The target was a glutaredoxin domain-containing protein from Cytophagales.

Target sequence: MQKLKPLLYGTDWCPKTTGFRNYFQLMGISYEYFNVEKDPDAEQAVKDMNNGKIKFPMVVIGEKKLKNPSIQDLNIALNSYGLLTQEAE

Starting antibody Fv, with heavy (HC) and light (LC) chains each numbered sequentially: VH: QVQLVQSGAEVKKPGASVKVSCKASGYTLTDDFLEWVRQAPRQGLEWMGEIFAFNGVTRLNQKFKDRVTMTRDTSTSTVYMELSSLRSEDTAVYYCARGDINTDDEYWGQGTLVTVSS VL: DIVMTQTPLSLSVTPGQPASISCRSSQSLLFSDGSGRFYWYLHKPGQPPQLLIYEVSSRASGVPDRFSGSGSGTDFTLKISRVEAEDVGVYYCMQSSREPSTFGGGTKVEIK

Computed backbone of the complex, before any changes:
């Protein structure tokens, strides 16, 4: 069964965006990154999800749209979709 | 209540280094990035860089790239800015600041005067 | 780097009268929807800078409604509808839309 991929919207220079990319890589989470400054479709997608406003970093996991989340809120969302690894029963 | 408390004033000679601390309370340091801004006497504000405290990712103003280091210690809720090879023009008040993830407010430290004189 | 040019360099204002401060950026700062990371700050002597306006036109929490921000493309304006004694200080525009973040040179506001 293929796992759901988080979608990360941000910019190449933003430390929080880069920090989330590094975190996904460290945790072995397959994700997709979209640069809102370079990709008009990514800019429009963020506006569509955020009442016409640009906000980043933005993380979409399934039905959850996380607007500039804390790492704790990100982890709650990742865990709710079974994307955090290594839990024993 | 959110608070950023900075270390005290410092006097340094040219060529030395200074490390300014910024201790956060009333919020989780790792929620967002924190930035450093300075103001030299009779001059405007100047952005130095920012750090995402969760995993230490930084973005530094290229003007300072080789001389500035930003680090954090999450166990003490503290970020640091270190400026090396100090020059007289680095005399300034140094501020840390961050936004509130919930309220769109910003919080600023009280400022740290660094004086560089021979 | 994005140069932020403020005018005027100083203002002397009679209490209760309006004031207007302009900031012009060397490049466009806004996304296609008119949004962007553009800010106004007030820096009073002996205090850290205070955020007044974020995202071009949004007032920060606790900022009186006599402050308003507007702008398009490269031209941005802060208006104070009725200047009060507590508004004295140096006003800075700031952009964080393009690396590195840059401030304007400042506009000193005084009461006459």
């Amino acid at each position: 069964m293929q796992k759901l991929k988080p979608l990360l919207y941000g910019t190449d220079w933003c430390p929080k965006t880069t920090g989330f990319r590094n975190y996904f890589q460290l945790m072995g989470i397959s994700y997709e990154y979209f640069n809102v400054e370079k990709d008009p479709d990514a800019e429009q997608a963020v506006k569509d999800m955020n009442n016409g406003k640009i906000k980043f970093p933005m993380v979409v996991i399934g039905e959850k749209k996380l607007k500039n989340p804390s790492i704790q809120d990100l982890n709650i969302a990742l865990n709710s979709y079974g994307l955090l690894t290594q839990e024993a029963e | 209540q959110v608070q950023l408390v900075q270390s005290g004033a410092e006097v340094k000679k040219p060529g030395a280094s200074v490390k300014v601390s910024c201790k956060a309370s009333g919020y989780t340091l790792t929620d967002d990035f924190l930035e450093w801004v300075r103001q030299a006497p009779r001059q405007g504000l100047e952005w130095m860089g920012e750090i995402f405290a969760f995993n230490g990712v930084t973005r530094l103003n290229q003007k300072f790239k080789d001389r500035v280091t930003m680090t954090r210690d999450t166990s003490t809720s503290t970020v640091y800015m270190e400026l090396s090879s100090l020059r007289s023009e680095d005399t300034a008040v140094y501020y840390c600041a961050r936004g509130d993830i919930n309220t769109d407010d910003e919080y600023w430290g009280q400022g740290t005067l660094v004086t560089v004189s021979s | 780097d994005i140069v932020m040019t403020q005018t005027p360099l100083s203002l002397s204002v009679t209490p209760g009268q309006p004031a207007s401060i302009s900031c012009r950026s060397s490049q466009s700062l806004l996304f296609s929807d008119g949004s962007g990371r553009f800010y106004w700050y007030l820096h009073k002597p002996g205090q850290p800078p205070q955020l007044l306006i974020y995202e071009v036109s949004s007032r920060a929490s606790g900022v009186p409604d006599r402050f308003s921000g507007s702008g398009s493309g490269t031209d941005f304006t802060l208006k104070i509808s009725r200047v009060e004694a507590e508004d004295v200080g140096v006003y800075y525009c700031m952009q964080s839309s393009r690396e590195p973040s840059t401030f304007g040179g400042g506009t000193k506001v005084e009461i006459k």

All structures and binding outcomes here were predicted by computation rather than measured.

## Round 1: HC Thr30→Ile, LC Arg37→Phe

HC Thr30 grazed target Ile71, and LC Arg37 lay against target Phe56. The predicted effect of replacing them was strongly negative. The variant could not be placed reliably, leaving no contacts to explain why, and the starting design remained the parent sequence.

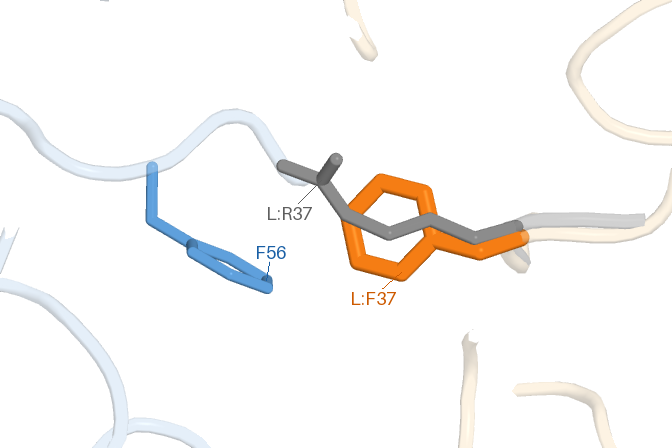
LC Arg37→Phe overlaid on the earlier pose, with the old side chain gray, the new orange and target Phe56 blue. In every panel, a dashed line is a polar contact in that particular model; only those that persist from model to model count as bonds in the text.

## Round 2: HC Phe33→Leu, LC Ser35→Asn, LC Arg37→Phe

HC Phe33 had no steady partner, LC Ser35 brushed target Ile54, and LC Arg37 met target Phe56. This combination was computed to be strongly favorable and became the parent sequence. HC Leu33 packed against target Pro15 and Lys16, LC Asn35 grazed target Lys53 and Ile54, and LC Phe37 stayed on target Phe56. LC Glu55 also gained a salt bridge to target Lys55. Better nonpolar packing may have helped, though no change was isolated.

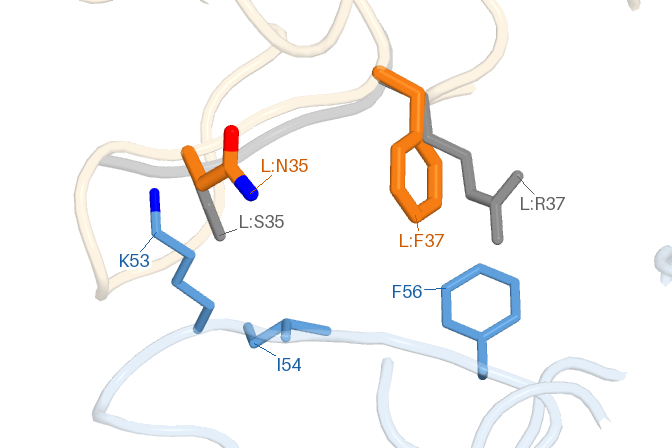
LC Arg37→Phe and Ser35→Asn beside target Lys53, Ile54 and Phe56.

## Round 3: HC Asp32→Leu, HC Phe54→Met

HC Asp32 formed a salt bridge with target Lys16 and a hydrogen bond with Asn68, while HC Phe54 rested on target Tyr23 and Ile71. The predicted effect was strongly negative, with no dependable pose. Leucine can make neither polar interaction, although losing the aromatic ring may also have mattered.

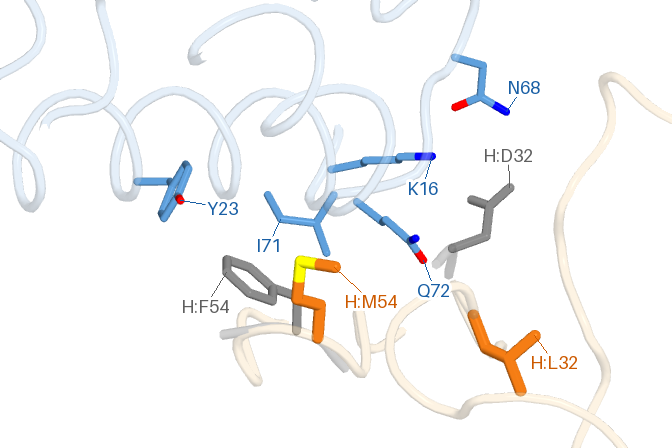
HC Asp32→Leu and Phe54→Met overlaid on the earlier pose, near target Lys16, Tyr23, Asn68 and Ile71.

## Round 4: HC Val57→Thr, HC Asn102→Glu

HC Val57 touched target Pro15 and Thr18; HC Asn102 had no lasting contact. The pair was computed to be unfavorable. HC Thr57 kept that packing, reached target Gly19 and hydrogen-bonded to the Pro15 backbone, while HC Glu102 stayed unengaged, so the contacts did not explain the decline.

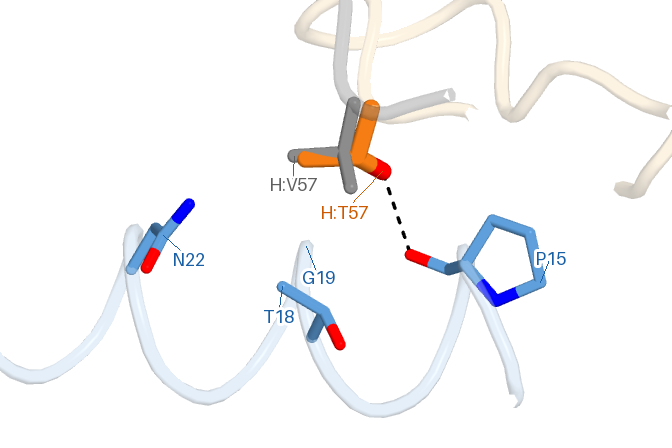
HC Val57→Thr beside target Pro15, Thr18 and Gly19.

## Round 5: HC Asp32→Glu, HC Leu33→Tyr

HC Asp32 engaged target Lys16 and Asn68, and HC Leu33 covered target Pro15 and Lys16. Enlarging both had a negative predicted effect. HC Glu32 preserved the polar bonds, but HC Tyr33 retained only target Pro15. With round 2, this suggested that leucine fits here better than an aromatic ring.

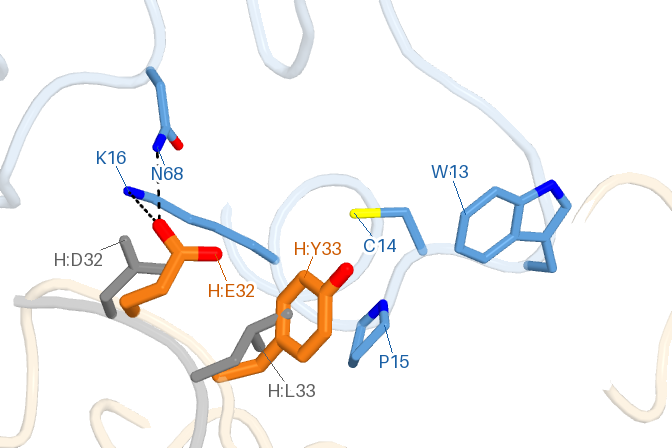
HC Asp32→Glu and Leu33→Tyr around target Pro15, Lys16 and Asn68.

## Round 6: HC Asp32→Gly, LC Phe37→Arg

HC Asp32 bonded to target Lys16 and Asn68, and LC Phe37 leaned on target Phe56. These changes were computed to be highly unfavorable, and no convincing complex emerged. Losing the carboxylate, loosening the loop with glycine or returning a charge to an aromatic contact could each have contributed.

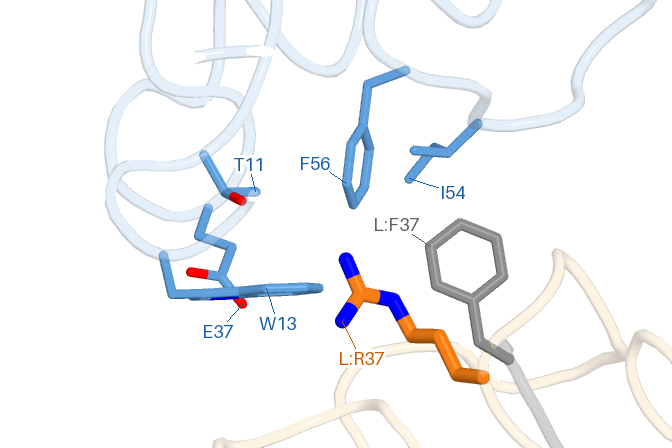
LC Phe37→Arg overlaid on the earlier pose, near target Ile54 and Phe56.

## Round 7: HC Asp31→Leu, HC Val57→Asp, LC Glu55→Trp

HC Asp31 touched target Ser70 and bonded through its backbone to target Lys16. HC Val57 sat on target Pro15 and Thr18, and LC Glu55 paired with target Lys55. A large negative effect was predicted, without a reliable pose. Placing a charge against proline and removing a salt bridge were both plausible costs.

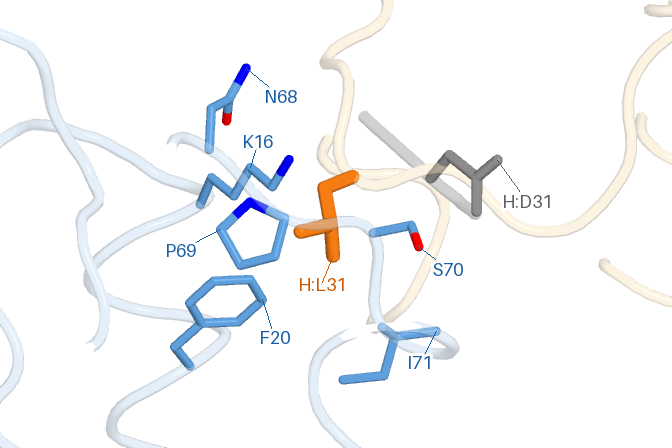
HC Asp31→Leu overlaid on the earlier pose, near target Lys16 and Ser70.

## Round 8: HC Asp31→Ser, HC Arg59→Asn, LC Ser97→Asn

HC Asp31 contacted target Lys16 and Ser70, HC Arg59 lay across target Trp13 and Pro15, and LC Ser97 skimmed target Trp13 and Glu37. The predicted effect was about neutral, and the parent sequence stood. HC Asn59 hydrogen-bonded to the target Trp13 backbone, perhaps offsetting lighter contact from HC Ser31 and loss of the LC Glu55 salt bridge.

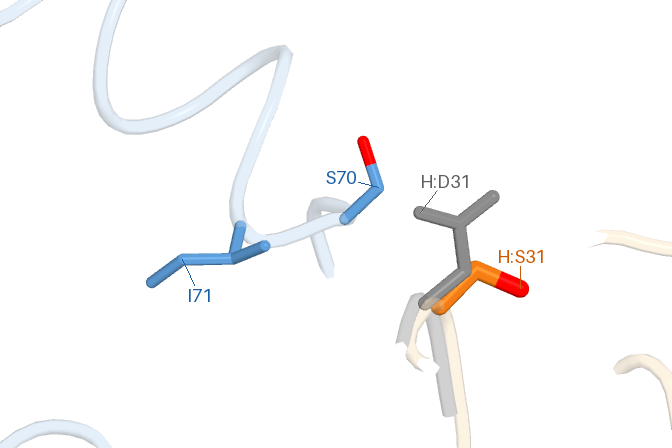
HC Asp31→Ser beside target Ser70 and Ile71.

## Round 9: HC Phe52→Gln, HC Phe54→Met

HC Phe52 covered target Pro15, Lys16, Gly19 and Phe20, with HC Phe54 alongside on target Tyr23 and Ile71. Removing both rings was computed to be strongly unfavorable and left the pose uncertain. Glycine exposes a shallow patch on a helix, which probably suited a flat ring better than a flexible amide.

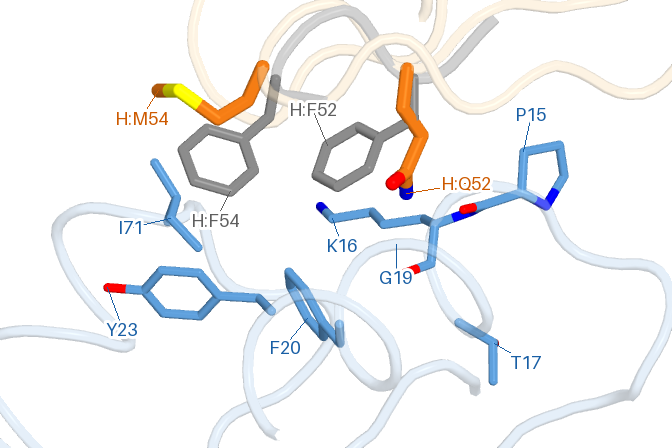
HC Phe52→Gln and Phe54→Met overlaid on the earlier pose, near target Gly19, Phe20, Tyr23 and Ile71.

## Round 10: HC Glu50→Met, HC Phe52→Trp, LC Phe37→Trp

HC Glu50 touched target Pro15, HC Phe52 lay along the same helix, and LC Phe37 met target Phe56. The predicted effect was markedly negative. The replacements kept those partners, and HC Met50 added target Trp13, but HC Asn55 lost its packing against target Gly19. Crowding was possible, though the contacts hardly explained so large a decline.

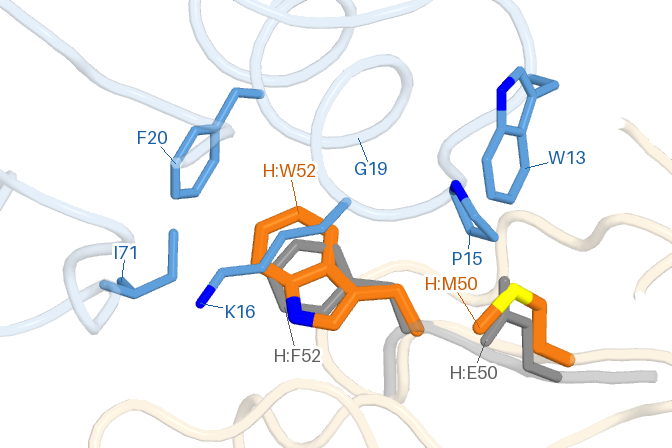
HC Phe52→Trp and Glu50→Met around target Trp13, Pro15, Gly19 and Phe20.

## Round 11: HC Ile101→Asp, LC Arg98→Lys

HC Ile101 only brushed target Asn68, as LC Arg98 did target Glu37. The predicted effect was positive, and both changes entered the parent sequence. HC Asp101 hydrogen-bonded to target Asn68, while LC Lys98 had no steady partner. HC Phe52 also reached target Ile71, and LC Phe31 gained target Val36 and Glu37, although LC Glu55 released target Lys55. Giving the target amide a polar partner was a likely benefit, but was not tested alone.

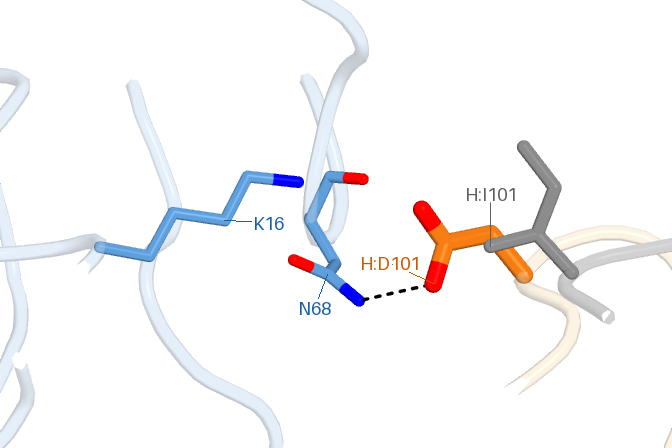
HC Ile101→Asp beside target Lys16 and Asn68.

## Round 12: HC Phe52→Ile, LC Asn35→Gln

HC Phe52 spanned the target's Gly19 patch and Ile71. LC Asn35 now hydrogen-bonded to the target Gly52 backbone and touched Lys53. The pair was computed to be highly unfavorable, with no trustworthy placement. Branched isoleucine may have covered the helix poorly, and the longer glutamine may have overshot the backbone.

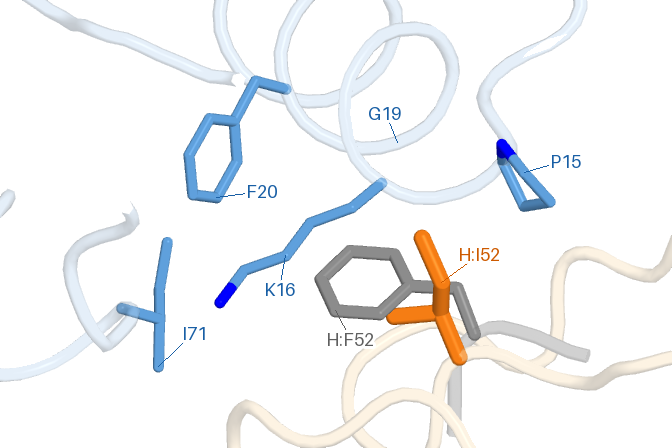
HC Phe52→Ile with target Pro15, Lys16, Gly19, Phe20 and Ile71.

## Round 13: HC Glu50→Phe, LC Phe31→Gln

HC Glu50 met target Pro15, and LC Phe31 nestled among target Val36, Glu37, Glu43 and Ile54. Changing them had a strongly negative predicted effect. HC Phe50 added target Trp13, but LC Gln31 made only glancing contacts, and LC Ser32 lost its hydrogen bonds to target Glu43 and Lys47. The LC ring may have held its neighbor in position.

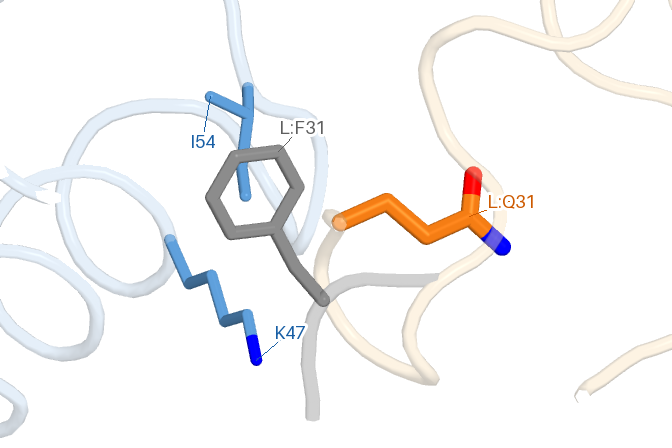
LC Phe31→Gln near target Lys47 and Ile54, with the old binder overlaid on the new pose.

## Round 14: HC Leu29→Phe, HC Thr30→Ile

Neither residue steadily touched the target in this parent sequence. The changes were computed to be roughly neutral and were not kept. HC Ile30 gained target Ile71 as HC Phe52 lost it, apparently an even trade. Both round 1 substitutions were tolerated here, suggesting that their earlier cost depended on the surrounding sequence.

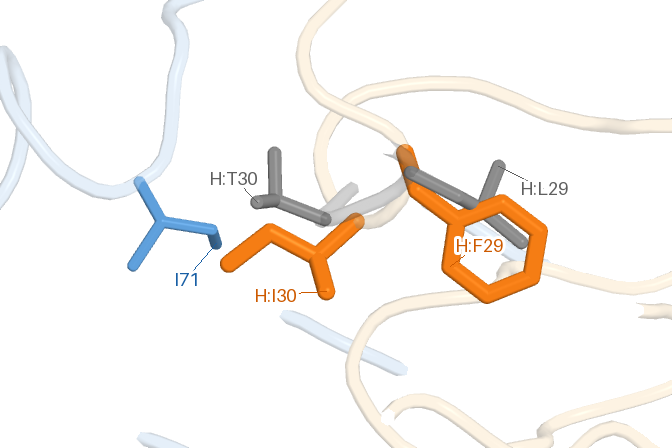
HC Thr30→Ile and Leu29→Phe with target Ile71.

## Round 15: LC Ser32→Trp, LC Phe37→Trp, LC Ser97→Asn

LC Ser32 hydrogen-bonded to target Glu43 and Lys47, LC Phe37 covered target Ile54 and Phe56, and LC Ser97 grazed target Trp13 and Glu37. The predicted effect was sharply negative. LC Trp32 spread over target Thr11, Val36, Glu37, Glu43, Ile54 and Phe56 without serine's bonds. Meanwhile LC Phe31 lost target Val36, and LC Trp37 missed target Ile54, so the added bulk may have displaced useful contacts.

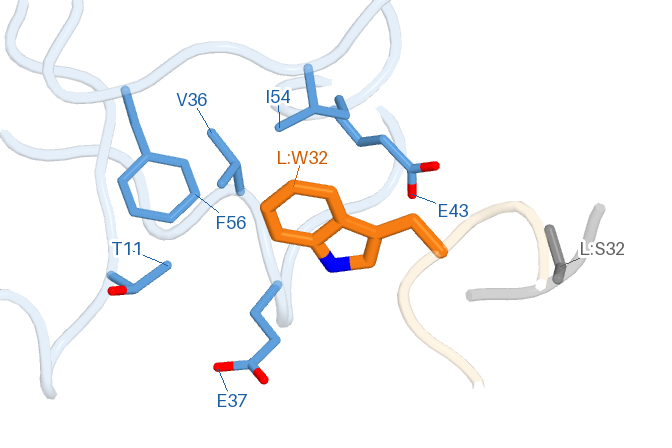
LC Ser32→Trp near target Val36, Glu43 and Ile54, with the old binder overlaid on the new pose.

## Round 16: HC Leu34→Ile, HC Asn102→Glu

Both residues lacked lasting target contacts. Essentially no effect was predicted, and the parent sequence was retained. Neither replacement engaged the target. Tolerance of HC Glu102 hinted that HC Thr57 had been the liability in round 4, although the background differed.

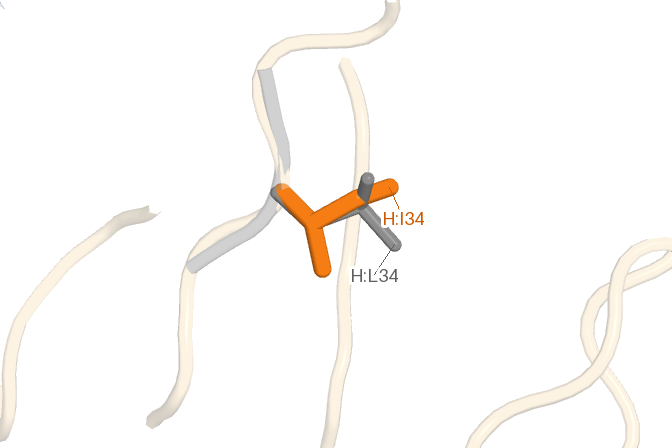
HC Leu34→Ile, with no target residue close enough to draw.

## Round 17: LC Phe31→Ile, LC Asn35→Leu

LC Phe31 sat among target Val36, Glu37, Glu43 and Ile54, and LC Asn35 engaged target Gly52 and Lys53. Their replacement was computed to be unfavorable. LC Ile31 lost steady contact, and LC Leu35 touched target Lys53 without the backbone bond. LC Ser32 again lost hydrogen bonds, supporting the idea that the ring organized this loop.

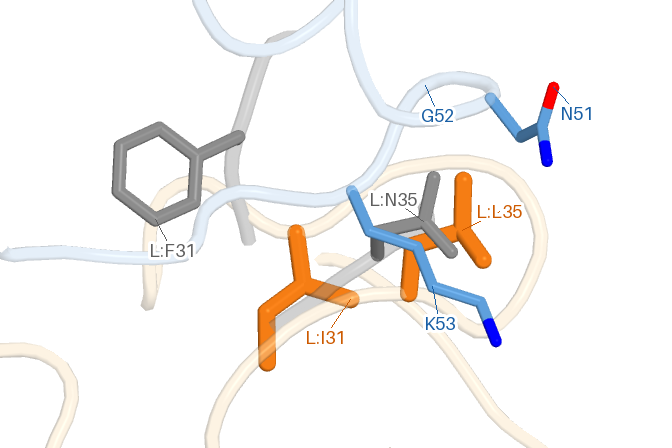
LC Phe31→Ile and Asn35→Leu near target Gly52 and Lys53, with the old binder overlaid on the new pose.

## Round 18: LC Ser32→Phe, LC Asn35→Asp

LC Ser32 bonded to target Glu43 and Lys47, and LC Asn35 to the target Gly52 backbone. The predicted effect was about neutral, so neither change was kept. LC Asp35 disengaged, while LC Phe32 packed against target Val36, Glu37 and Glu43, perhaps compensating for the lost bonds.

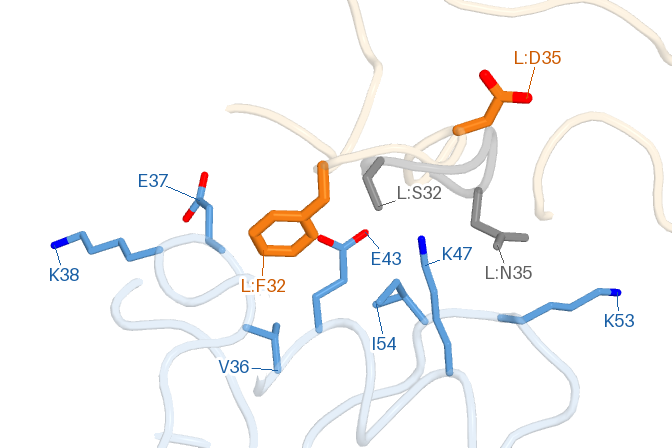
LC Ser32→Phe and Asn35→Asp around target Val36, Glu37, Glu43 and Lys53.

## The resulting design

The best design came from round 11 and was computed to be far more favorable than the start. It carried HC Phe33→Leu and Ile101→Asp, with LC Ser35→Asn, Arg37→Phe and Arg98→Lys.

Final sequence: VH: QVQLVQSGAEVKKPGASVKVSCKASGYTLTDDLLEWVRQAPRQGLEWMGEIFAFNGVTRLNQKFKDRVTMTRDTSTSTVYMELSSLRSEDTAVYYCARGDDNTDDEYWGQGTLVTVSS VL: DIVMTQTPLSLSVTPGQPASISCRSSQSLLFSDGNGFFYWYLHKPGQPPQLLIYEVSSRASGVPDRFSGSGSGTDFTLKISRVEAEDVGVYYCMQSSKEPSTFGGGTKVEIK

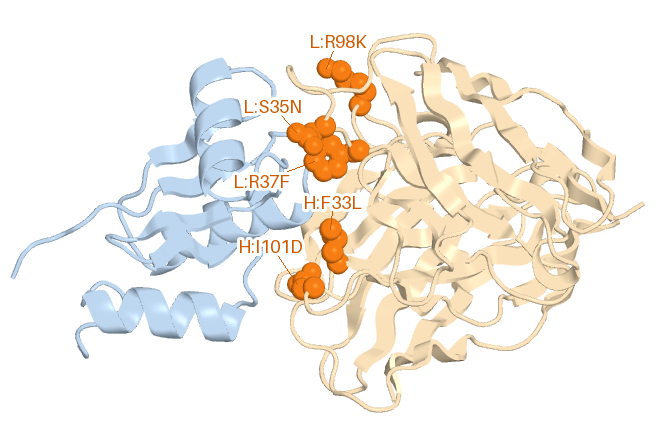
The final complex, with the target pale blue, the binder pale orange and side chains differing from the start as orange spheres.

Because changes always came in groups, preferences at single positions remained inferences. The predictions favored phenylalanine at the main packing sites: HC 52 over the target helix around Gly19, HC 54 on target Tyr23 and Ile71, LC 31 near target Val36 and Ile54, and LC 37 on target Ile54 and Phe56. Beside target Pro15, they favored modest aliphatic side chains, HC Leu33 and Val57.

Short polar residues suited the surrounding sites, with HC Asp101 facing target Asn68, LC Asn35 the target Gly52 backbone, and LC Ser32 target Glu43 and Lys47, although the LC bonds could be traded for phenylalanine packing. HC Asp32 was not among the final contacts, yet every variant replacing it fared worse. The predictions argued against combinations that removed the interface phenylalanines, introduced tryptophan, made HC 57 polar or made HC 50 hydrophobic, even when they added contacts.